# Antibody variants against an antibiotic biosynthesis monooxygenase

The target is an antibiotic biosynthesis monooxygenase from a Geodermatophilaceae bacterium.

Target sequence: MIIVLAQASARPEHRDALAEALTRASVTSRNDPGCLAYSFHSDVEDANAFTSIERWENREDLDAHLATPHVAELIGGLQGKVTGPPVITVYEVSSSSVVG

Starting antibody Fv, with heavy (H:) and light (L:) chains each numbered sequentially: VH: DVQLVESGGGLVQPGGSRKLSCAASGFTFSDYGMHWVRQAPEMGLEWVAYIRYSGSIKYYGDTVKGRFTISRDNPKNTLFLQMTSLRSEDTAMYYCARNLNQLLPFRLDMDYWGQGTSVTVSS VL: NIMLTQSPSSLAVSAGERVTMSCKSTQSLDDPGSPGVFPAWYQQKPGQSPKLLIYWLDTRASGVPDRFTGSGSGTDFTLTINSVQPEDLAVYYCHQSHPPATFGGGTKLEIK

Predicted starting complex, target first:
Amino acid sequence: MIIVLAQASARPEHRDALAEALTRASVTSRNDPGCLAYSFHSDVEDANAFTSIERWENREDLDAHLATPHVAELIGGLQGKVTGPPVITVYEVSSSSVVG
Amino acid sequence: DVQLVESGGGLVQPGGSRKLSCAASGFTFSDYGMHWVRQAPEMGLEWVAYIRYSGSIKYYGDTVKGRFTISRDNPKNTLFLQMTSLRSEDTAMYYCARNLNQLLPFRLDMDYWGQGTSVTVSS
Amino acid sequence: NIMLTQSPSSLAVSAGERVTMSCKSTQSLDDPGSPGVFPAWYQQKPGQSPKLLIYWLDTRASGVPDRFTGSGSGTDFTLTINSVQPEDLAVYYCHQSHPPATFGGGTKLEIK
Repeated sequence: MIIVLAQASARPEHRDALAEALTRASVTSRNDPGCLAYSFHSDVEDANAFTSIERWENREDLDAHLATPHVAELIGGLQGKVTGPPVITVYEVSSSSVVG
Repeated sequence: DVQLVESGGGLVQPGGSRKLSCAASGFTFSDYGMHWVRQAPEMGLEWVAYIRYSGSIKYYGDTVKGRFTISRDNPKNTLFLQMTSLRSEDTAMYYCARNLNQLLPFRLDMDYWGQGTSVTVSS
Repeated sequence: NIMLTQSPSSLAVSAGERVTMSCKSTQSLDDPGSPGVFPAWYQQKPGQSPKLLIYWLDTRASGVPDRFTGSGSGTDFTLTINSVQPEDLAVYYCHQSHPPATFGGGTKLEIK
């Protein structure tokens, strides 16, 4: 199982437009093979900071997702709306358990 | 200290073949896409080929498509360019370069470059 | 394929002057619904390998001085050097990253 955090900060004048684009990207991404969970989150201390929390079945499904046209279109549409390129971090999970 | 060291250049006759190598160190090679870029004497840069970190996706420039093959050996940290049906216009310095973005095959920016290896196609 | 045309092909300026150079593409690089191409700029000093200056339209690569700025939209993109230094003698290439990736023909900058 793979966990992914994708982080980007909106330029303030584009914050709402970015939030709408990230919402649509979440809906589309949940339909990609191997996506177990996908959501974007706004930082409570910085409304312009967004982080995705994603779970993927395996590395191959994540790699296929990242190569899709809809991801390319999302990343391209960020030009001028974010303060810098998004940062995507991949975690390969060795084990997990539920508490409670 | 990222290092990229190209080798395998030299003089080749028209119609001949040559395989270039690029030895990588100072980073996790298997996490990065890689490129070949060439520059003919006193000319501009020409992008030649790209290979995704896993080898799952390859792209070629139109002038080399069908004649050149990019490949990689991740356990040996080595990138290759197999060149065939060489022509005089393939005479150039060949650079290997690391893709800046580890994961996305649509962001083909090149942050580290080797010093190049020279290929001369002449009779 | 997306073609890039750079202008001027060469220019000479005095140290301290502001320089702009142009890159024009045959297709828009920033339209919504486009596959997300990102103009970049490379510097190649005499006898050296190319060096990434600007990527993602206007983001400076690590270690690049803030006198270098990228800008533009649609089909028209610009590299600006606010106060040219003697070490900026180089050829500057624009680049787009949609496969097959392409470089412009270059702009040679000379310092008087």

Every structure and binding outcome here comes from prediction, not measurement.

## 1. F to R at position H:106

Q: H:F106, in CDR-H3, rests against target A67, T68 and A72. Does substituting R push affinity up or down?

A: Sharply down, the prediction says. No reliable bound arrangement emerges, probably because a charged group suits this largely nonpolar patch poorly. The starting design remains the current lead.

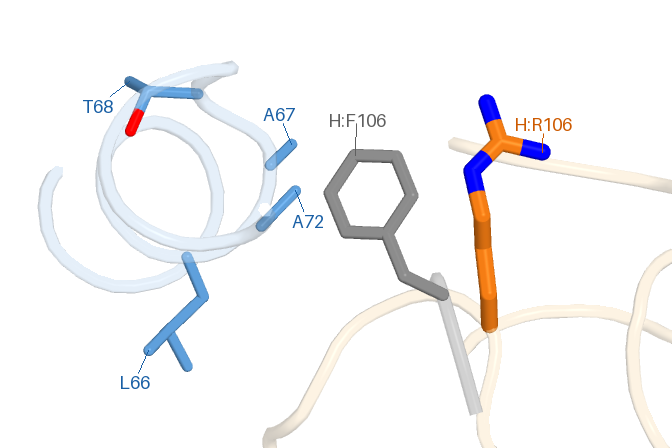
F (gray) to R (orange) at position H:106, with target L66, A67, T68 and A72 in blue. In every panel, a dashed line is a polar contact in that particular model; the description keeps to bonds found in a majority of the models.

## 2. Y to P at position H:53

Q: H:Y53, in CDR-H2, touches target D63 and hydrogen-bonds to it. What is the expected effect of P here?

A: It is expected to diminish binding greatly. The complex becomes uncertain. Proline cannot donate that hydrogen bond and may also distort the loop.

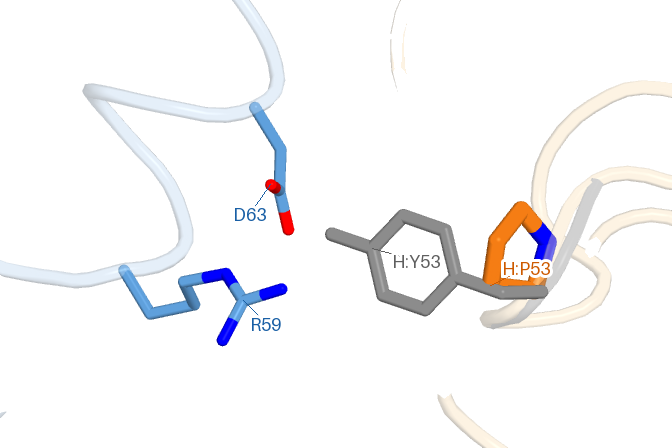
Y to P at position H:53, overlaid on the earlier pose beside target R59 and D63.

## 3. R to T at position H:52

Q: H:R52, in CDR-H2, lies against target D63 and hydrogen-bonds to its backbone. Does T improve complementarity?

A: No, predicted binding worsens. The variant has no dependable placement on the target, and threonine is probably too short to reach that backbone.

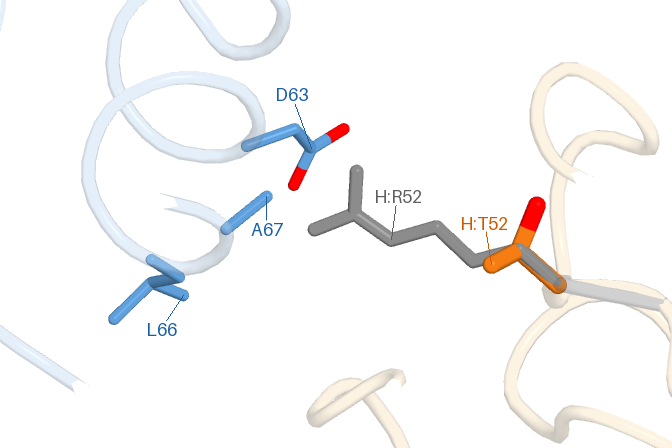
R to T at position H:52, overlaid on the earlier pose beside target D63, L66 and A67.

## 4. F to N at position H:106

Q: Does binding stay intact when N replaces H:F106, whose ring meets target A67, T68 and A72?

A: No, modelled binding is badly impaired. No clear binding mode appears, suggesting that a small polar amide cannot stand in for the ring's broad hydrophobic face.

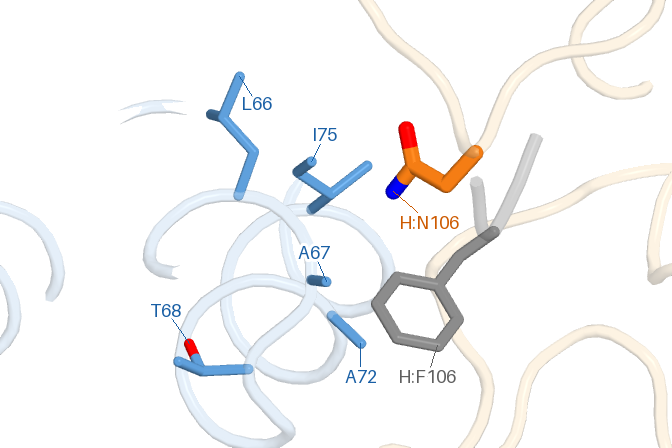
F to N at position H:106, with target L66, A67, T68, A72 and I75.

## 5. P to Y at position H:105

Q: H:P105, in CDR-H3, sits against A67 on a target helix. With Y there, would binding get stronger?

A: No, it is predicted to weaken severely. The antibody cannot be placed with confidence. Tyrosine may be too bulky, and the loop may depend on proline's rigidity.

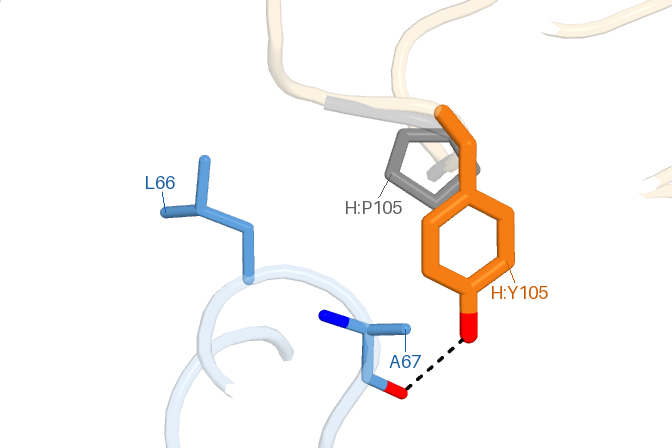
P to Y at position H:105, near target L66 and A67.

## 6. L to I at position H:104

Q: H:L104, in CDR-H3, contacts target L66. Would substituting I help or hurt?

A: Hurt, and by a wide computed margin. No trustworthy complex is available to show why. Isoleucine matches leucine in size but branches closer to the backbone, so shape probably matters here as well as hydrophobicity.

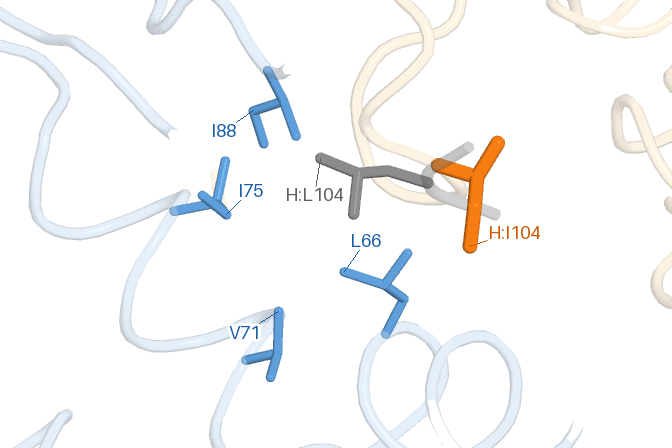
L to I at position H:104, with target L66, V71, I75 and I88.

## 7. Y to R at position L:55

Q: The framework residue L:Y55 leans on P85 in a target loop. Which way does R move affinity?

A: Predicted affinity falls steeply. The bound geometry is left unresolved. Aromatic rings stack well against proline, and a flexible, charged side chain is probably a poor replacement.

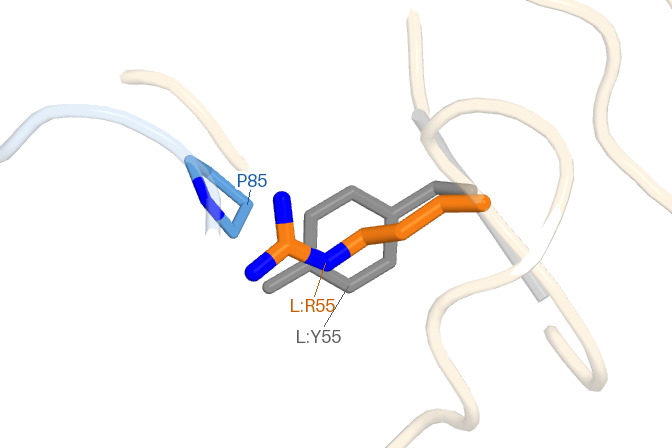
Y to R at position L:55, beside target P85.

## 8. H to F at position L:98

Q: L:H98, in CDR-L3, makes no consistent contact with the target. What effect should F have?

A: It is expected to enhance binding, and this variant becomes the current lead. L:F98 has no consistent target contact either, so the contacts do not explain the gain.

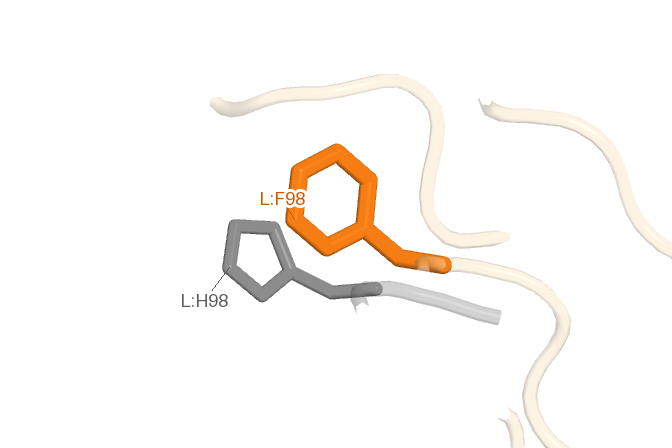
H to F at position L:98, with no target residue near enough to draw.

## 9. F to L at position H:106

Q: In the current lead, H:F106 nestles against target V71, A72 and I75. Does L fit the interface better?

A: No, computed binding is much worse. No convincing complex forms. Leucine is hydrophobic too, so the site appears to need the ring's size or flatness as well.

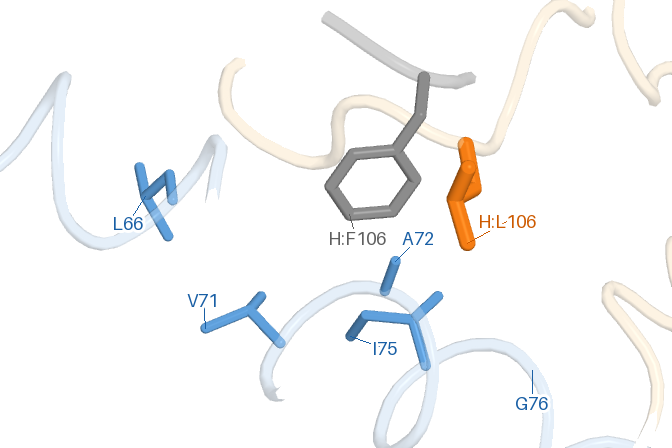
F to L at position H:106, with target L66, V71, A72, I75 and G76.

## 10. L to F at position L:57

Q: L:L57, in CDR-L2, has no regular partner on the target. Does F leave binding intact?

A: Yes, and predicted binding improves, so the substitution joins the current lead. L:F57 reaches target Q79, while H:L103 loses contact with target L66. The larger ring plausibly adds enough contact surface to outweigh that loss.

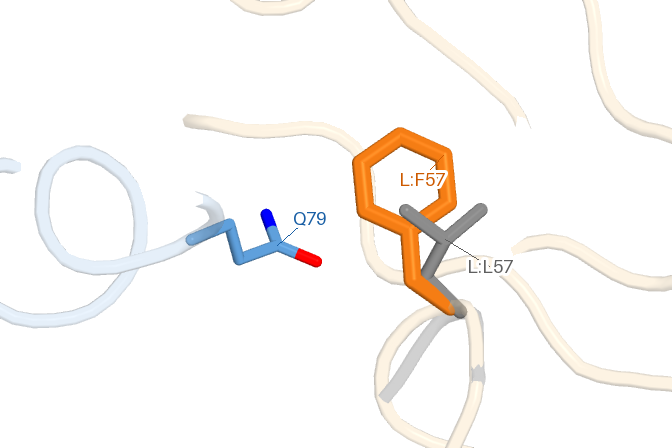
L to F at position L:57, beside target Q79.

## 11. R to M at position H:52

Q: H:R52 still touches target D63 and bonds to its backbone. If the binder carried M instead, would it bind more strongly?

A: No, it would weaken greatly, by prediction. H:M52 touches D63 without the hydrogen bond. H:S54 and H:S56 gain bonds to D63 and H:P105 meets target L66, but L:W56 loses target Q79 and G84, and L:T59 loses target P85. Arginine's bond may help seat the whole antibody.

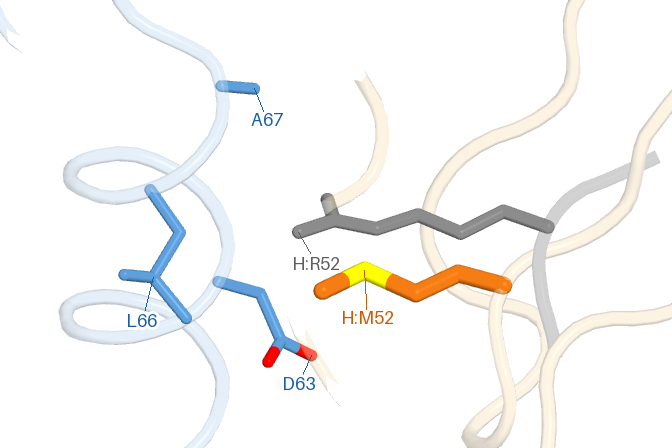
R to M at position H:52, with target D63, L66 and A67.

## 12. R to L at position H:107

Q: H:R107, in CDR-H3, only grazes target I75, P85 and P86. Would L help or hurt?

A: Neither, really: modelled binding is about the same, and the current lead stands. H:L107 settles against I75, and L:G36 gains a backbone hydrogen bond to target Q79. Leucine may cover too little of this nonpolar patch to matter.

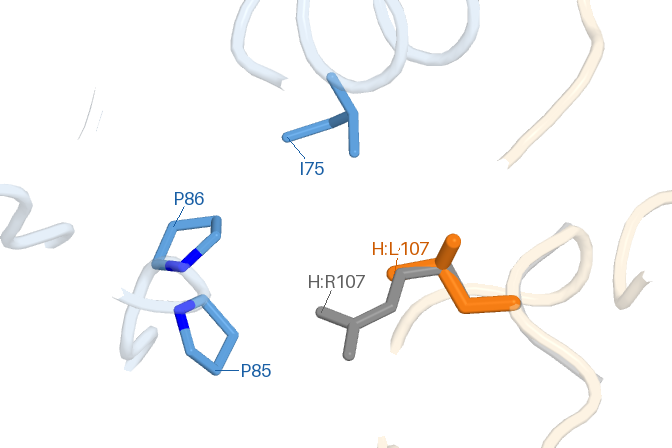
R to L at position H:107, facing target I75, P85 and P86.

## 13. F to M at position H:106

Q: Does affinity go up or down when M takes the place of H:F106 against target V71, A72 and I75?

A: Far down, as computed. The antibody's placement is again uncertain. Methionine is nonpolar but flexible, which strengthens the inference that this site prefers a rigid ring.

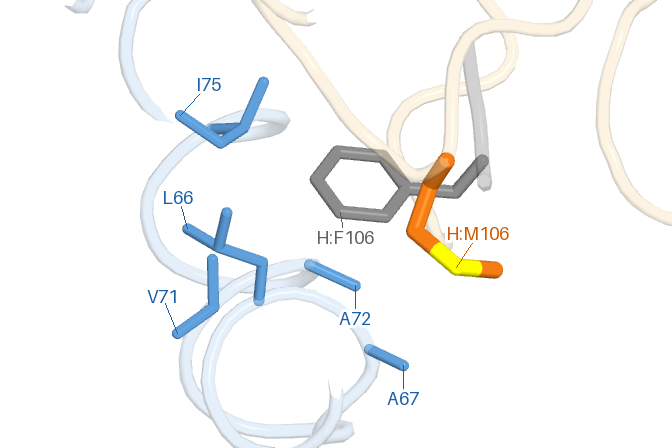
F to M at position H:106, with target L66, A67, V71, A72 and I75.

## 14. R to W at position H:107

Q: H:R107 makes only glancing contact with target I75, P85 and P86. What is the expected effect of W?

A: It is expected to enhance binding, and the variant becomes the current lead. H:W107 presses against I75 and both prolines. Its broad indole ring seems to span a patch that leucine covers only partly.

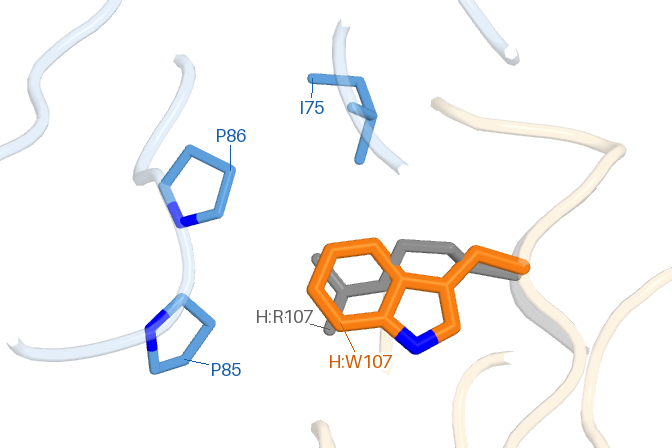
R to W at position H:107, facing target I75, P85 and P86.

## 15. R to T at position H:52

Q: In this newer lead, H:R52 keeps its contact with target D63 and its bond to that residue's backbone. Does T improve complementarity here?

A: No, predicted binding worsens greatly. H:T52 holds no lasting target contact, although H:P105 picks up target L66. The gains made elsewhere apparently do not replace arginine's reach and hydrogen bond.

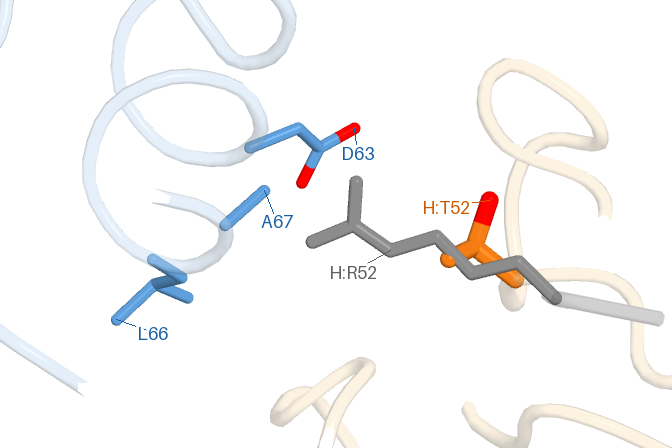
R to T at position H:52, with target D63, L66 and A67.

## 16. L to F at position L:29

Q: L:L29, in CDR-L1, just brushes target Q79. Does F preserve binding?

A: Yes, and computed binding improves, making this variant the current lead. L:F29 lies against Q79 and forms a backbone hydrogen bond to it. The ring probably fills a gap and settles the loop within bonding distance.

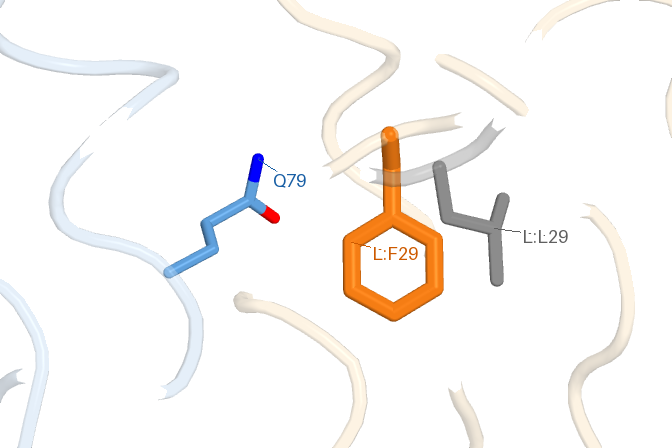
L to F at position L:29, beside target Q79.

## 17. F to H at position L:98

Q: L:F98 now faintly touches target A72. Would restoring the original H make binding stronger?

A: No, it is predicted to stay about the same, and the current lead keeps F. L:H98 has no consistent target contact, and L:P35 loses its contact with A72. The earlier benefit of F may depend on the surrounding sequence.

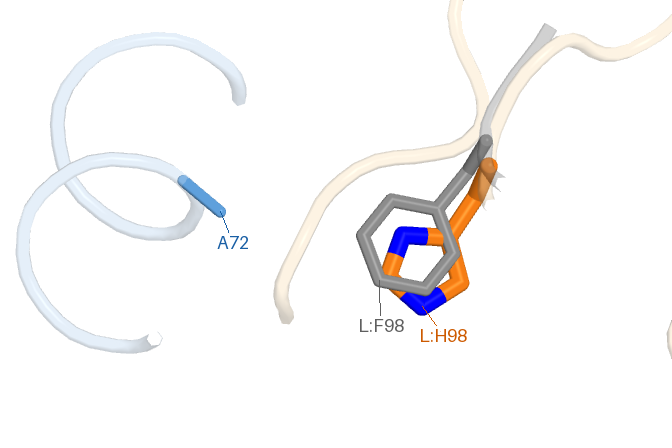
F to H at position L:98, near target A72.

## 18. P to L at position H:105

Q: H:P105 still rests on target A67. Would L help or hurt the interaction?

A: Hurt, and badly, in the prediction. H:L105 keeps the A67 contact, but H:L104 loses target L66, and H:F106 loses target V71 and I75. Proline likely holds the loop in a shape that positions both neighbours.

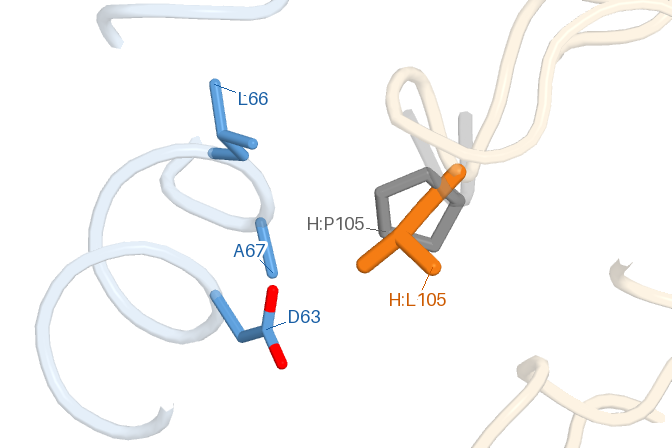
P to L at position H:105, with target D63, L66 and A67.

## What the predictions favor

The best design is variant 16, predicted to bind far better than the start. It carries R to W at position H:107, L to F at positions L:29 and L:57, and H to F at position L:98.

Its sequence: VH: DVQLVESGGGLVQPGGSRKLSCAASGFTFSDYGMHWVRQAPEMGLEWVAYIRYSGSIKYYGDTVKGRFTISRDNPKNTLFLQMTSLRSEDTAMYYCARNLNQLLPFWLDMDYWGQGTSVTVSS VL: NIMLTQSPSSLAVSAGERVTMSCKSTQSFDDPGSPGVFPAWYQQKPGQSPKLLIYWFDTRASGVPDRFTGSGSGTDFTLTINSVQPEDLAVYYCHQSFPPATFGGGTKLEIK

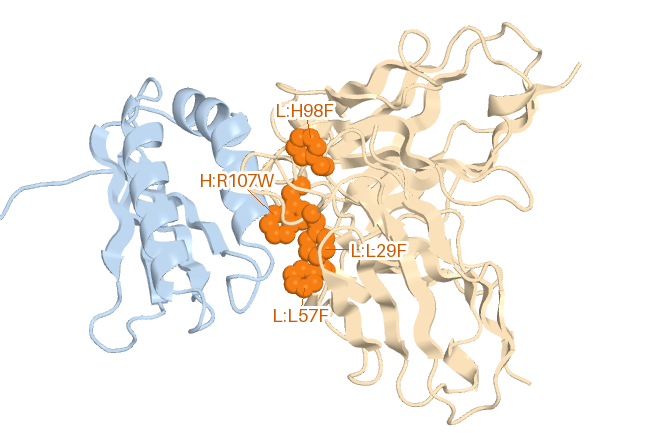
The final complex, with the target pale blue, the binder pale orange and the side chains that differ from the start as orange spheres.

The predictions favor a precisely shaped, hydrophobic CDR-H3. H:L104 meets target L66, I75 and I88, H:P105 appears to set the loop's shape, and H:F106 covers target V71, A72 and I75. A large aromatic at H:107 bridges target I75, P85 and P86. Alongside, the hydrogen-bond donors H:R52 and H:Y53 engage target D63, with H:Y53 also bonding to target R59.

On the light chain, they favor aromatic rings: L:Y55 against target P85, L:F29 against target Q79, and L:F57 against Q79 and G80. The case for L:F98 is less certain. L:W56 spreads across the target from I75 to P86, and L:D58 forms a salt bridge with target R11, though no variant tests either.

The predictions argue against replacing the ring at H:106, even with L or M, changing the branching at H:104, or removing the proline at H:105. They also disfavor giving up the bonds from H:52 and H:53 or placing arginine at L:55. The clearest route to better predicted binding is to preserve these contacts and put larger aromatic side chains where the antibody only just reaches the target.